Designing a minibinder against the antirestriction protein ArdA

A tyrosine on one of the target's helices is the landmark of this site, with hydrophobic patches and acidic side chains spread across the surrounding surface. The target is the antirestriction protein ArdA from Bacteroidaceae, possibly a single domain of it, and the binder is a helical miniprotein of 93 residues. All structures and changes in binding described here come from computation, not from experiment.

Target sequence: MEAKVLSEAKVYVGTYGKYNNGSLSGAWLDLSDYSDKEEFYEACRELHKDEEDAEYMFQDWENVPEGLIGESWISENFFTLRDAVEDLDDTEQEAFFVWCNYKSHD

Starting binder sequence: QSVEEKRKKVIRLIRRAKHIDPNDSEEIKEFLQELIRLHQQALNALREFERKNPDSRYYRYDPEYRLLRYLARLIQELWEKFERYEEELEKRQ

The two are predicted to dock like this:
Amino acid sequence: MEAKVLSEAKVYVGTYGKYNNGSLSGAWLDLSDYSDKEEFYEACRELHKDEEDAEYMFQDWENVPEGLIGESWISENFFTLRDAVEDLDDTEQEAFFVWCNYKSHD
Amino acid sequence: QSVEEKRKKVIRLIRRAKHIDPNDSEEIKEFLQELIRLHQQALNALREFERKNPDSRYYRYDPEYRLLRYLARLIQELWEKFERYEEELEKRQ
Repeated sequence: MEAKVLSEAKVYVGTYGKYNNGSLSGAWLDLSDYSDKEEFYEACRELHKDEEDAEYMFQDWENVPEGLIGESWISENFFTLRDAVEDLDDTEQEAFFVWCNYKSHD
Repeated sequence: QSVEEKRKKVIRLIRRAKHIDPNDSEEIKEFLQELIRLHQQALNALREFERKNPDSRYYRYDPEYRLLRYLARLIQELWEKFERYEEELEKRQ
């Protein structure tokens, strides 16, 4: 179910500074813990508070739809999509999922 | 070629990790350095796929791309594991 998948979305957050100094230090952050992009980046700042101006590096992720995340960015549209899908019943979610597969297959 | 080579690389990495002595700090540090080099190679290859084909619908289904994603994740998990071993050894000093 698409809503269950989105609720399990997570991102491994490191920094380019640590990476360039031979460290993969970071952590998985569950996107379900954050209401929006701002809250997510605040969690990133707390995770890497040892760096004053960290440049975050999203080294891996799970259950984030294609095109909503990259190595150095995440779209506010992930949070909007998550909220919208959570408002749909199971039938509506299945229809939405079919349409998403049709579009991405193109 | 590339898919089979990536599978062999994954298997060799898992075998290498099993034979690292968790009480040998020098061996752990060497392995951590190797893991970073391998991770850089994997990410560079992923960026190359993404640059050559900005439409993610093409590269997300590529078997080589999927194996590189898996390899990068495996490397990260191994790095964390062996970094914890190194931290435990430092506590005993």

The landmark is target Y19. In the starting design, H39, Q40 and L43 of binder helix 2 gather around it, while I36 rests on the target loop from G22 to L24 and R47 pairs with target E71. On binder helix 4, R69 and R73 form salt bridges with target D60, Q76 and E80 meet target Y12, and W79 covers target S23 to S25. Each variant is made from the working design, the best so far, and is compared with it. All mutations are in the binder.

Q: What does Q76R, on helix 4, do to the starting design?

A: The variant is predicted to bind more tightly. The glutamine only packs against target Y12. Arginine keeps that contact, extends to target L24 and forms a salt bridge with target D60. Its shape probably suits the spot, since a long aliphatic stem can lie along hydrophobic neighbours while the charged tip reaches a carboxylate. Q76R enters the working design.

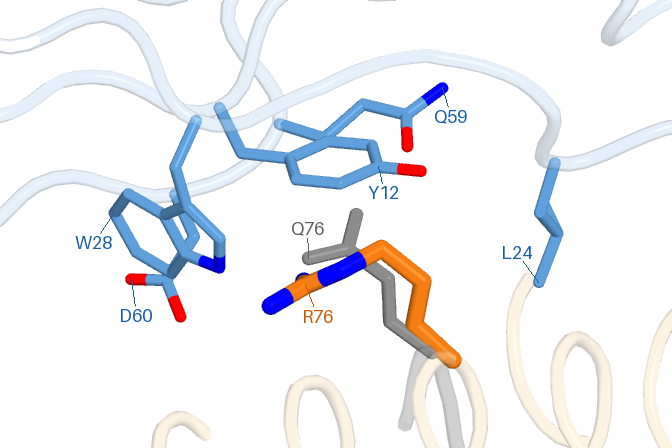
Q76R beside target Y12, L24, W28, Q59 and D60, with the old side chain in gray, the new one in orange and target residues in blue. Here and below, any dashes link polar atoms that lie close in one sampled model; the description keeps to bonds found in a majority of the models.

Q: How does the design respond to S56Y, in a loop, together with R73N, on helix 4?

A: The pair is predicted to be severely damaging, and the binder can no longer be placed reliably on the target. Beforehand, S56 touches target E66, while R73 lies against target W28 and E62 and forms salt bridges with D60 and E62. A short, neutral asparagine cannot supply those bridges, which is a plausible cause, but the bulky tyrosine may also interfere. Neither mutation is kept.

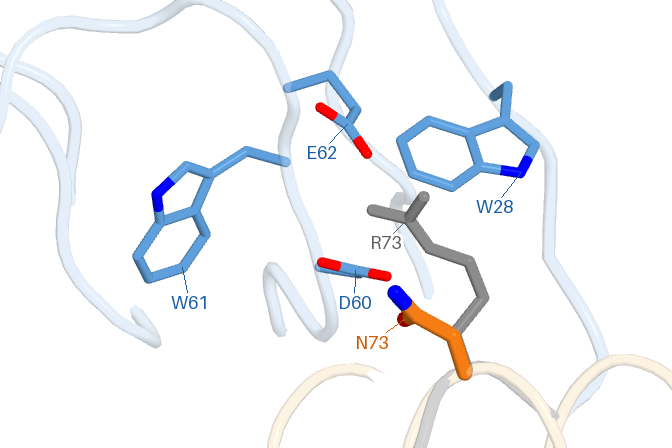
R73N near target W28, D60, W61 and E62, with the variant superimposed on the earlier design's pose.

Q: What follows from R57P, on helix 3?

A: Tighter binding is predicted. The arginine has no lasting contact with the target, whereas proline packs against target E66 and G67. Binder S56 lets go of E66, but Y61 now meets it, R60 hydrogen-bonds to the backbone of target I69, and L43 gains target M57. Proline is often comfortable at the start of a helix, and its rigid ring may help seat this segment against the target loop. R57P is carried forward.

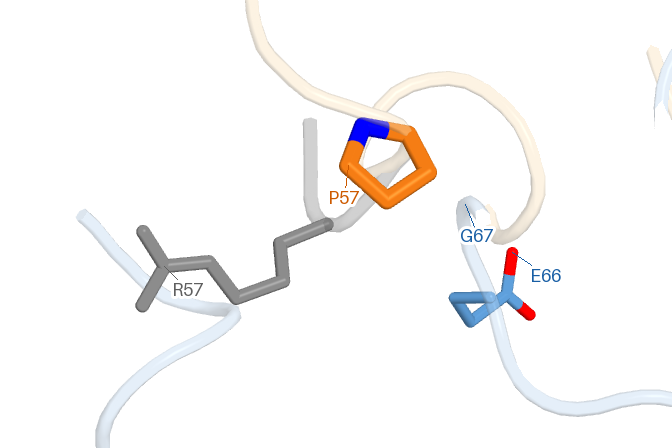
R57P beside target E66 and G67, with the old binder superimposed on the new pose.

Q: What is the effect of I75M, on helix 4?

A: This variant is predicted to bind much more weakly. Isoleucine and methionine both merely graze target L24, so the contacts do not explain the loss. Perhaps the branched isoleucine supports the binder's own packing better than a flexible methionine does. I75 stays.

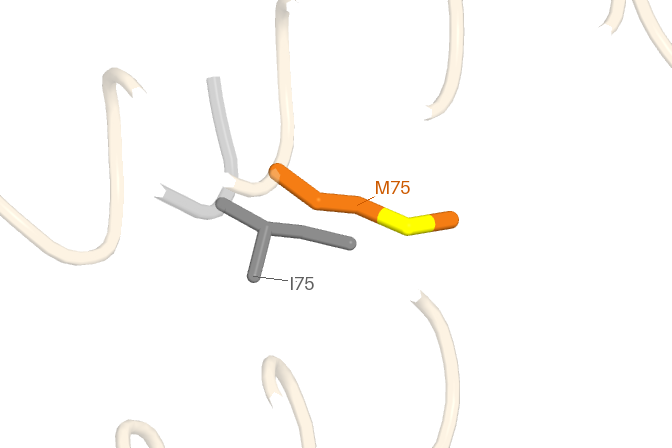
I75M, with no target residue near enough to be drawn.

Q: Suppose Y61H, on helix 3, is combined with R76F. What happens?

A: Binding is predicted to be far weaker, and no dependable bound arrangement emerges. In the working design, Y61 rests on target E66, and R76 contacts target Y12, L24 and D60. Phenylalanine might seem a natural partner for tyrosine and leucine, but it cannot form a salt bridge with D60. Histidine also offers a smaller ring than tyrosine, so the loss cannot be assigned to one position. Both mutations are dropped.

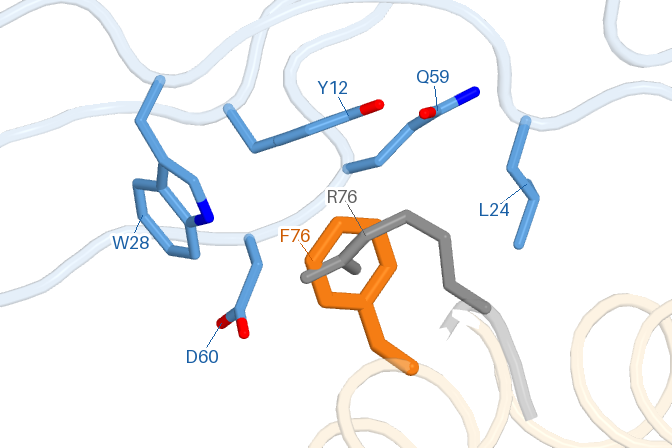
R76F near target Y12, L24, W28, Q59 and D60.

Q: How does E30S, on helix 2, fare?

A: It is predicted to be damaging. Neither glutamate nor serine holds a contact with the target, and the only difference at the interface, new packing of binder R73 against target D60, does not account for the result. Serine favors helices less than glutamate does, so the cost may lie within the binder. The working design keeps E30.

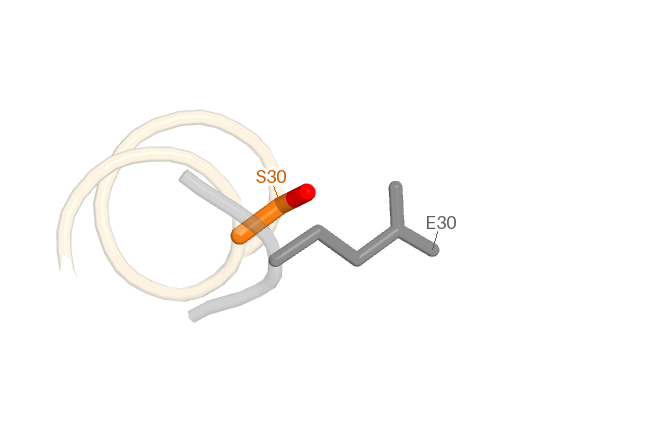
E30S, with no target residue within drawing range.

Q: What comes of R47E, on helix 2?

A: Much weaker binding is predicted, and the binder's position on the target becomes uncertain. R47 forms a salt bridge with target E71. Glutamate removes that attraction and would set one negative charge against another. Because the mutation is made alone, it is good evidence that position 47 matters, most likely through this charge pairing. R47 is retained.

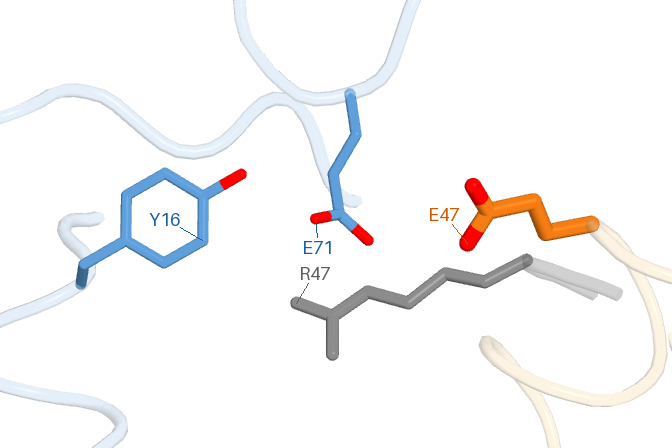
R47E near target Y16 and E71.

Q: What does D55G do in the loop before helix 3?

A: The mutation is predicted to be advantageous. Position 55 makes no persistent contact with the target before or after, so any explanation is indirect. Glycine can adopt backbone angles that are difficult for other residues and may relax the loop. Removing a negative charge could also help against such an acidic target. D55G joins the working design.

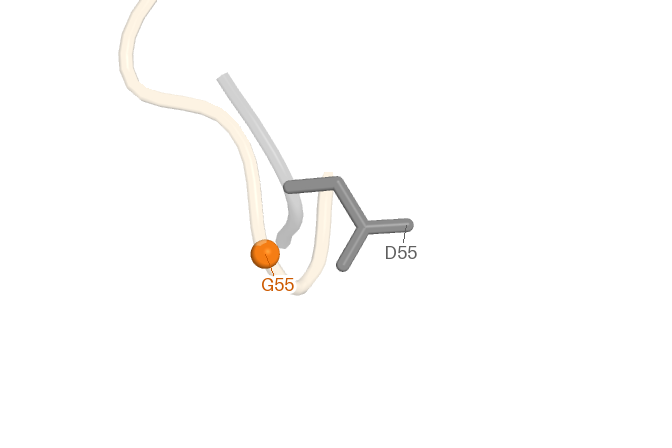
D55G, with no target residue close enough to appear.

Q: What happens when Y61I is paired with R76E?

A: The variant is predicted to bind far more weakly, with no trustworthy placement on the target. Isoleucine replaces the aromatic ring that lies against target E66. Glutamate replaces the arginine that packs on target Y12 and L24 and pairs with D60, where a negative charge would probably be repelled. Either change could contribute, and the pair is set aside.

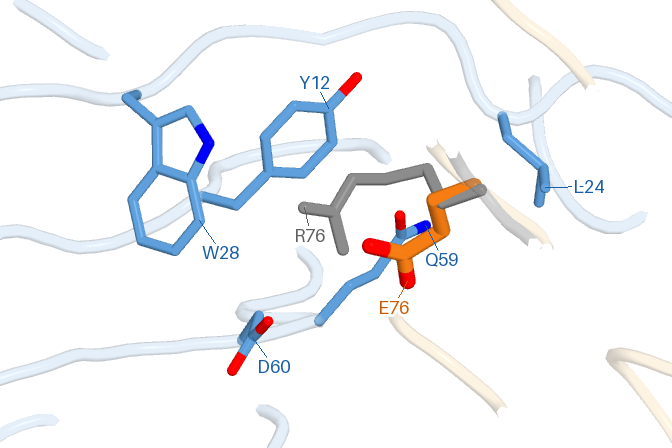
R76E near target Y12, L24, W28, Q59 and D60, with the variant overlaid on the earlier design's pose.

Q: And Q40Y, on helix 2, together with R76F?

A: This combination is predicted to be highly damaging, and the bound arrangement is again unresolved. Q40 packs against target Y19 and shares a backbone hydrogen bond with it, and a large ring might crowd that contact. Phenylalanine at 76 gives up the salt bridge to target D60. Both variants containing R76F fare badly, which casts suspicion on it, although neither tests it alone. The working design is unchanged.

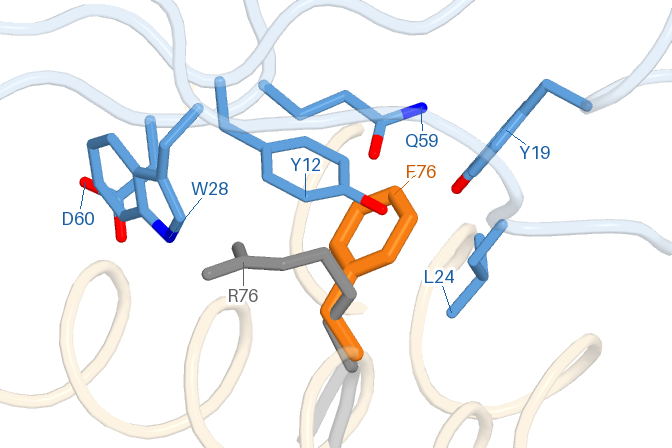
R76F with target Y12, Y19, L24, W28, Q59 and D60, the variant superimposed on the earlier design's pose.

Q: How do R69N and E80Q, both on helix 4, affect the design?

A: Together they are predicted to weaken binding greatly. R69 forms a salt bridge with target D60, packs against target W61 and hydrogen-bonds to its backbone, whereas asparagine only brushes D60. Glutamine at 80 preserves the hydrogen bond to target Y12. Farther away, binder H39 loses its backbone hydrogen bond with target Y19, and L43 parts from target M57 and E71. The contacts make R69N the likelier cause, without isolating it. Neither mutation is adopted.

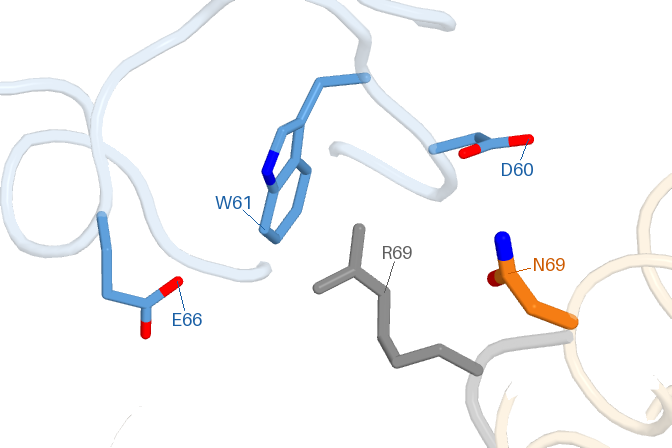
R69N near target D60, W61 and E66.

Q: What is the result of L43M with R47I, one turn apart on helix 2?

A: The design is predicted to bind much more weakly. L43 packs against target Y19, M57 and E71, and methionine keeps only M57. Isoleucine at 47 cannot form the salt bridge and hardly reaches E71. Elsewhere, binder P57 leaves target G67, R60 loses its hydrogen bond to target I69, and R69 stops packing on target W61. The missing positive charge fits the result for R47E, but this variant cannot separate its mutations. Both are discarded.

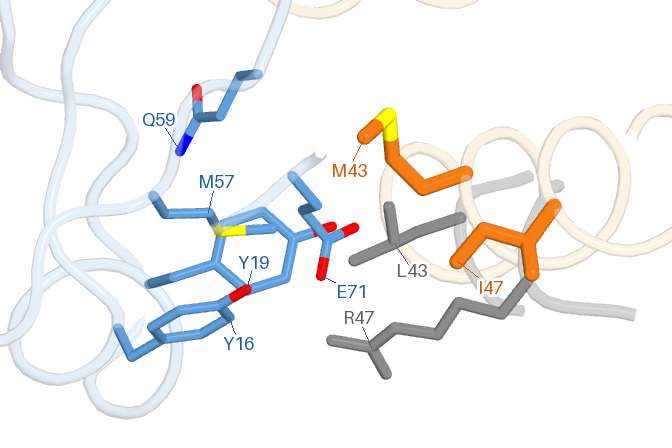
L43M and R47I near target Y16, Y19, M57, Q59 and E71.

Q: What does R76V do on its own?

A: It is predicted to be strongly damaging. Valine still touches target Y12 but loses L24 and the salt bridge with D60. Binder R73 gains packing on target W28, while H39 loses its backbone hydrogen bond with target Y19 and L43 loses target M57 and E71. Taken with the glutamine, phenylalanine and glutamate variants, this suggests that position 76 needs both reach and positive charge. R76 remains.

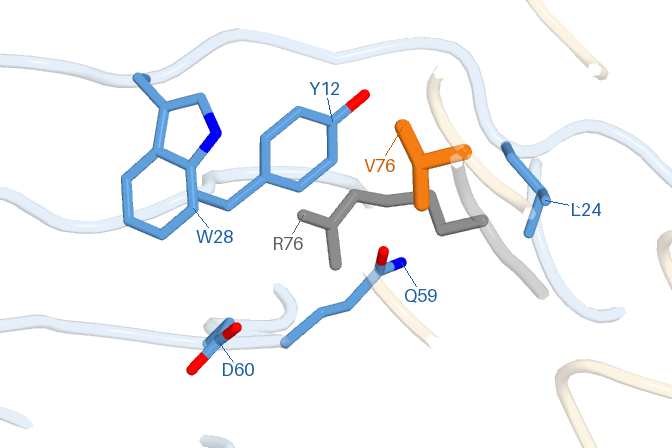
R76V near target Y12, L24, W28, Q59 and D60.

Q: How does Q40K fare alongside Y70K, on helix 4?

A: The variant is predicted to bind more tightly. Like glutamine, lysine at 40 packs against target Y19 and keeps the backbone hydrogen bond. Position 70 has no regular target partner as either tyrosine or lysine. The contacts therefore do not explain the gain, though added positive charge may suit the acidic target. Neither mutation can be credited alone, and both pass into the working design.

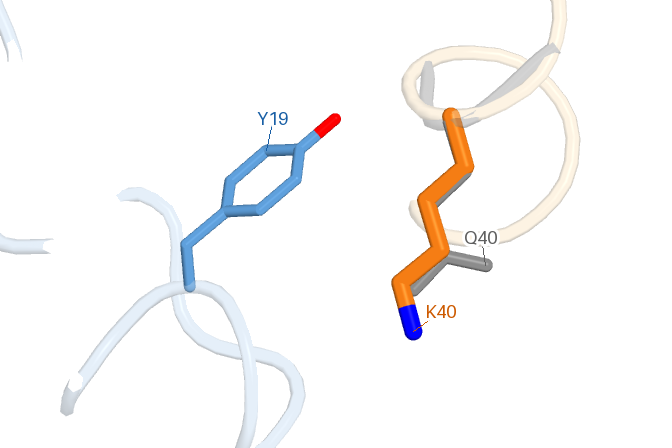
Q40K beside target Y19.

Q: What about S25L, on helix 2, combined with Y59L, on helix 3?

A: A large loss of binding is predicted. Neither original residue holds a contact with the target, and of the new leucines only L59 lightly touches it, at E66. Other contacts disappear: binder L43 with target E71, P57 with target G67, and the salt bridge from R60 to target E66. Y59 may help position helix 3, or S25 may stabilize the start of helix 2, but these are inferences. Both original residues stay.

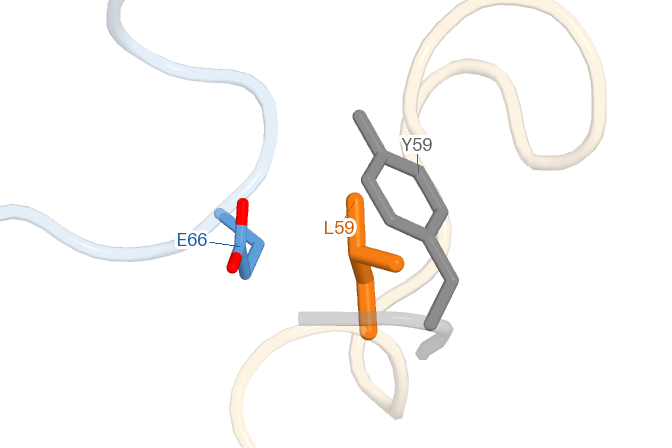
Y59L near target E66.

Q: What is the effect of L67T, on helix 4?

A: It is predicted to be tolerated, with binding about the same. Neither side chain engages the target consistently, and the position seems able to accept a smaller, more polar residue. With no gain to carry forward, L67 is kept.

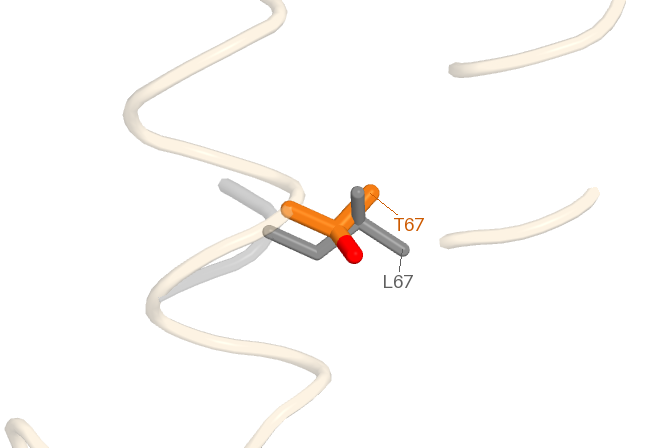
L67T, with no target residue near enough to be shown.

Q: How does the design respond to L43M alone?

A: Predicted binding is essentially unchanged. Methionine gives up leucine's contact with target Y19 but still packs against target M57 and E71, so either hydrophobic side chain appears to serve. This points to R47I as the main problem in the earlier pair, although the working design has since gained Q40K and Y70K. L43 stays.

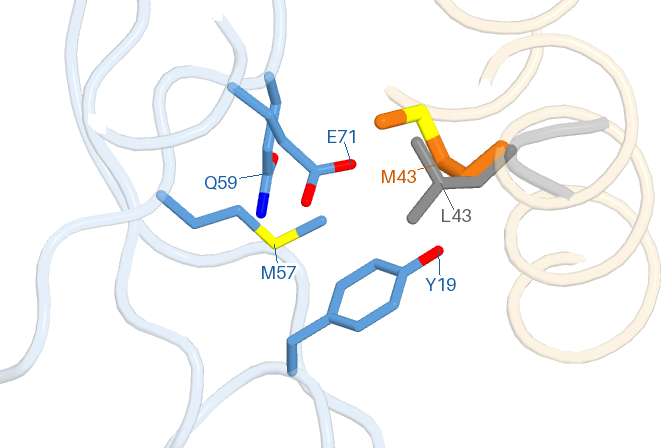
L43M near target Y19, M57, Q59 and E71.

The best design overall carries Q40K, D55G, R57P, Y70K and Q76R. It is predicted to bind far more tightly than the starting design, and its interface is modelled with confidence.

Final binder sequence: QSVEEKRKKVIRLIRRAKHIDPNDSEEIKEFLQELIRLHKQALNALREFERKNPGSPYYRYDPEYRLLRKLARLIRELWEKFERYEEELEKRQ

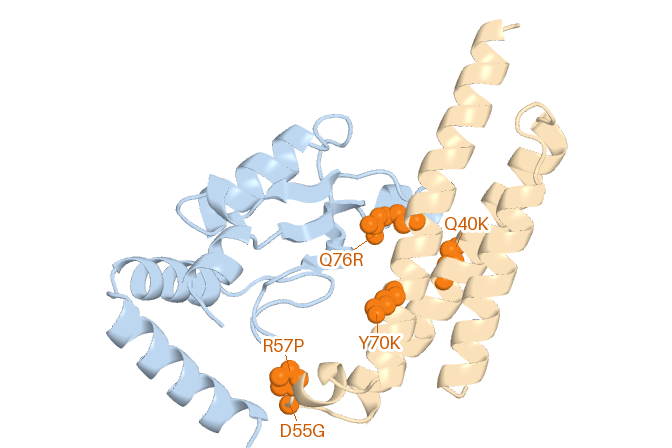
The whole final complex, with the target in pale blue, the binder in pale orange and side chains that differ from the start as orange spheres.

The predictions favor a binder that meets this target's acidic residues with long, positively charged side chains. The clearest cases are binder R76, which lies along target Y12 and L24 to reach D60, and binder R47, which pairs with target E71. R69 and R73 complete the cluster around target D60 and E62 and look important too, though they are changed only in paired mutations.

Around target Y19 and the neighbouring loop, the favored design uses hydrophobic I36 and W79, hydrogen-bonding H39, a slender polar side chain such as lysine at 40, and leucine or methionine at 43. Binder E80 hydrogen-bonds to target Y12. Against the target loop around E66, the design places a compact P57, a positive R60 and an aromatic Y61, which also meets target H105, with glycine at 55 in the binder loop just before them.

The predictions argue against an acid at 47, against short, acidic or aromatic replacements at 76, and against trimming the other interface arginines. They also discourage treating residues with little or no target contact as free to change, since both I75M and E30S are predicted to weaken binding.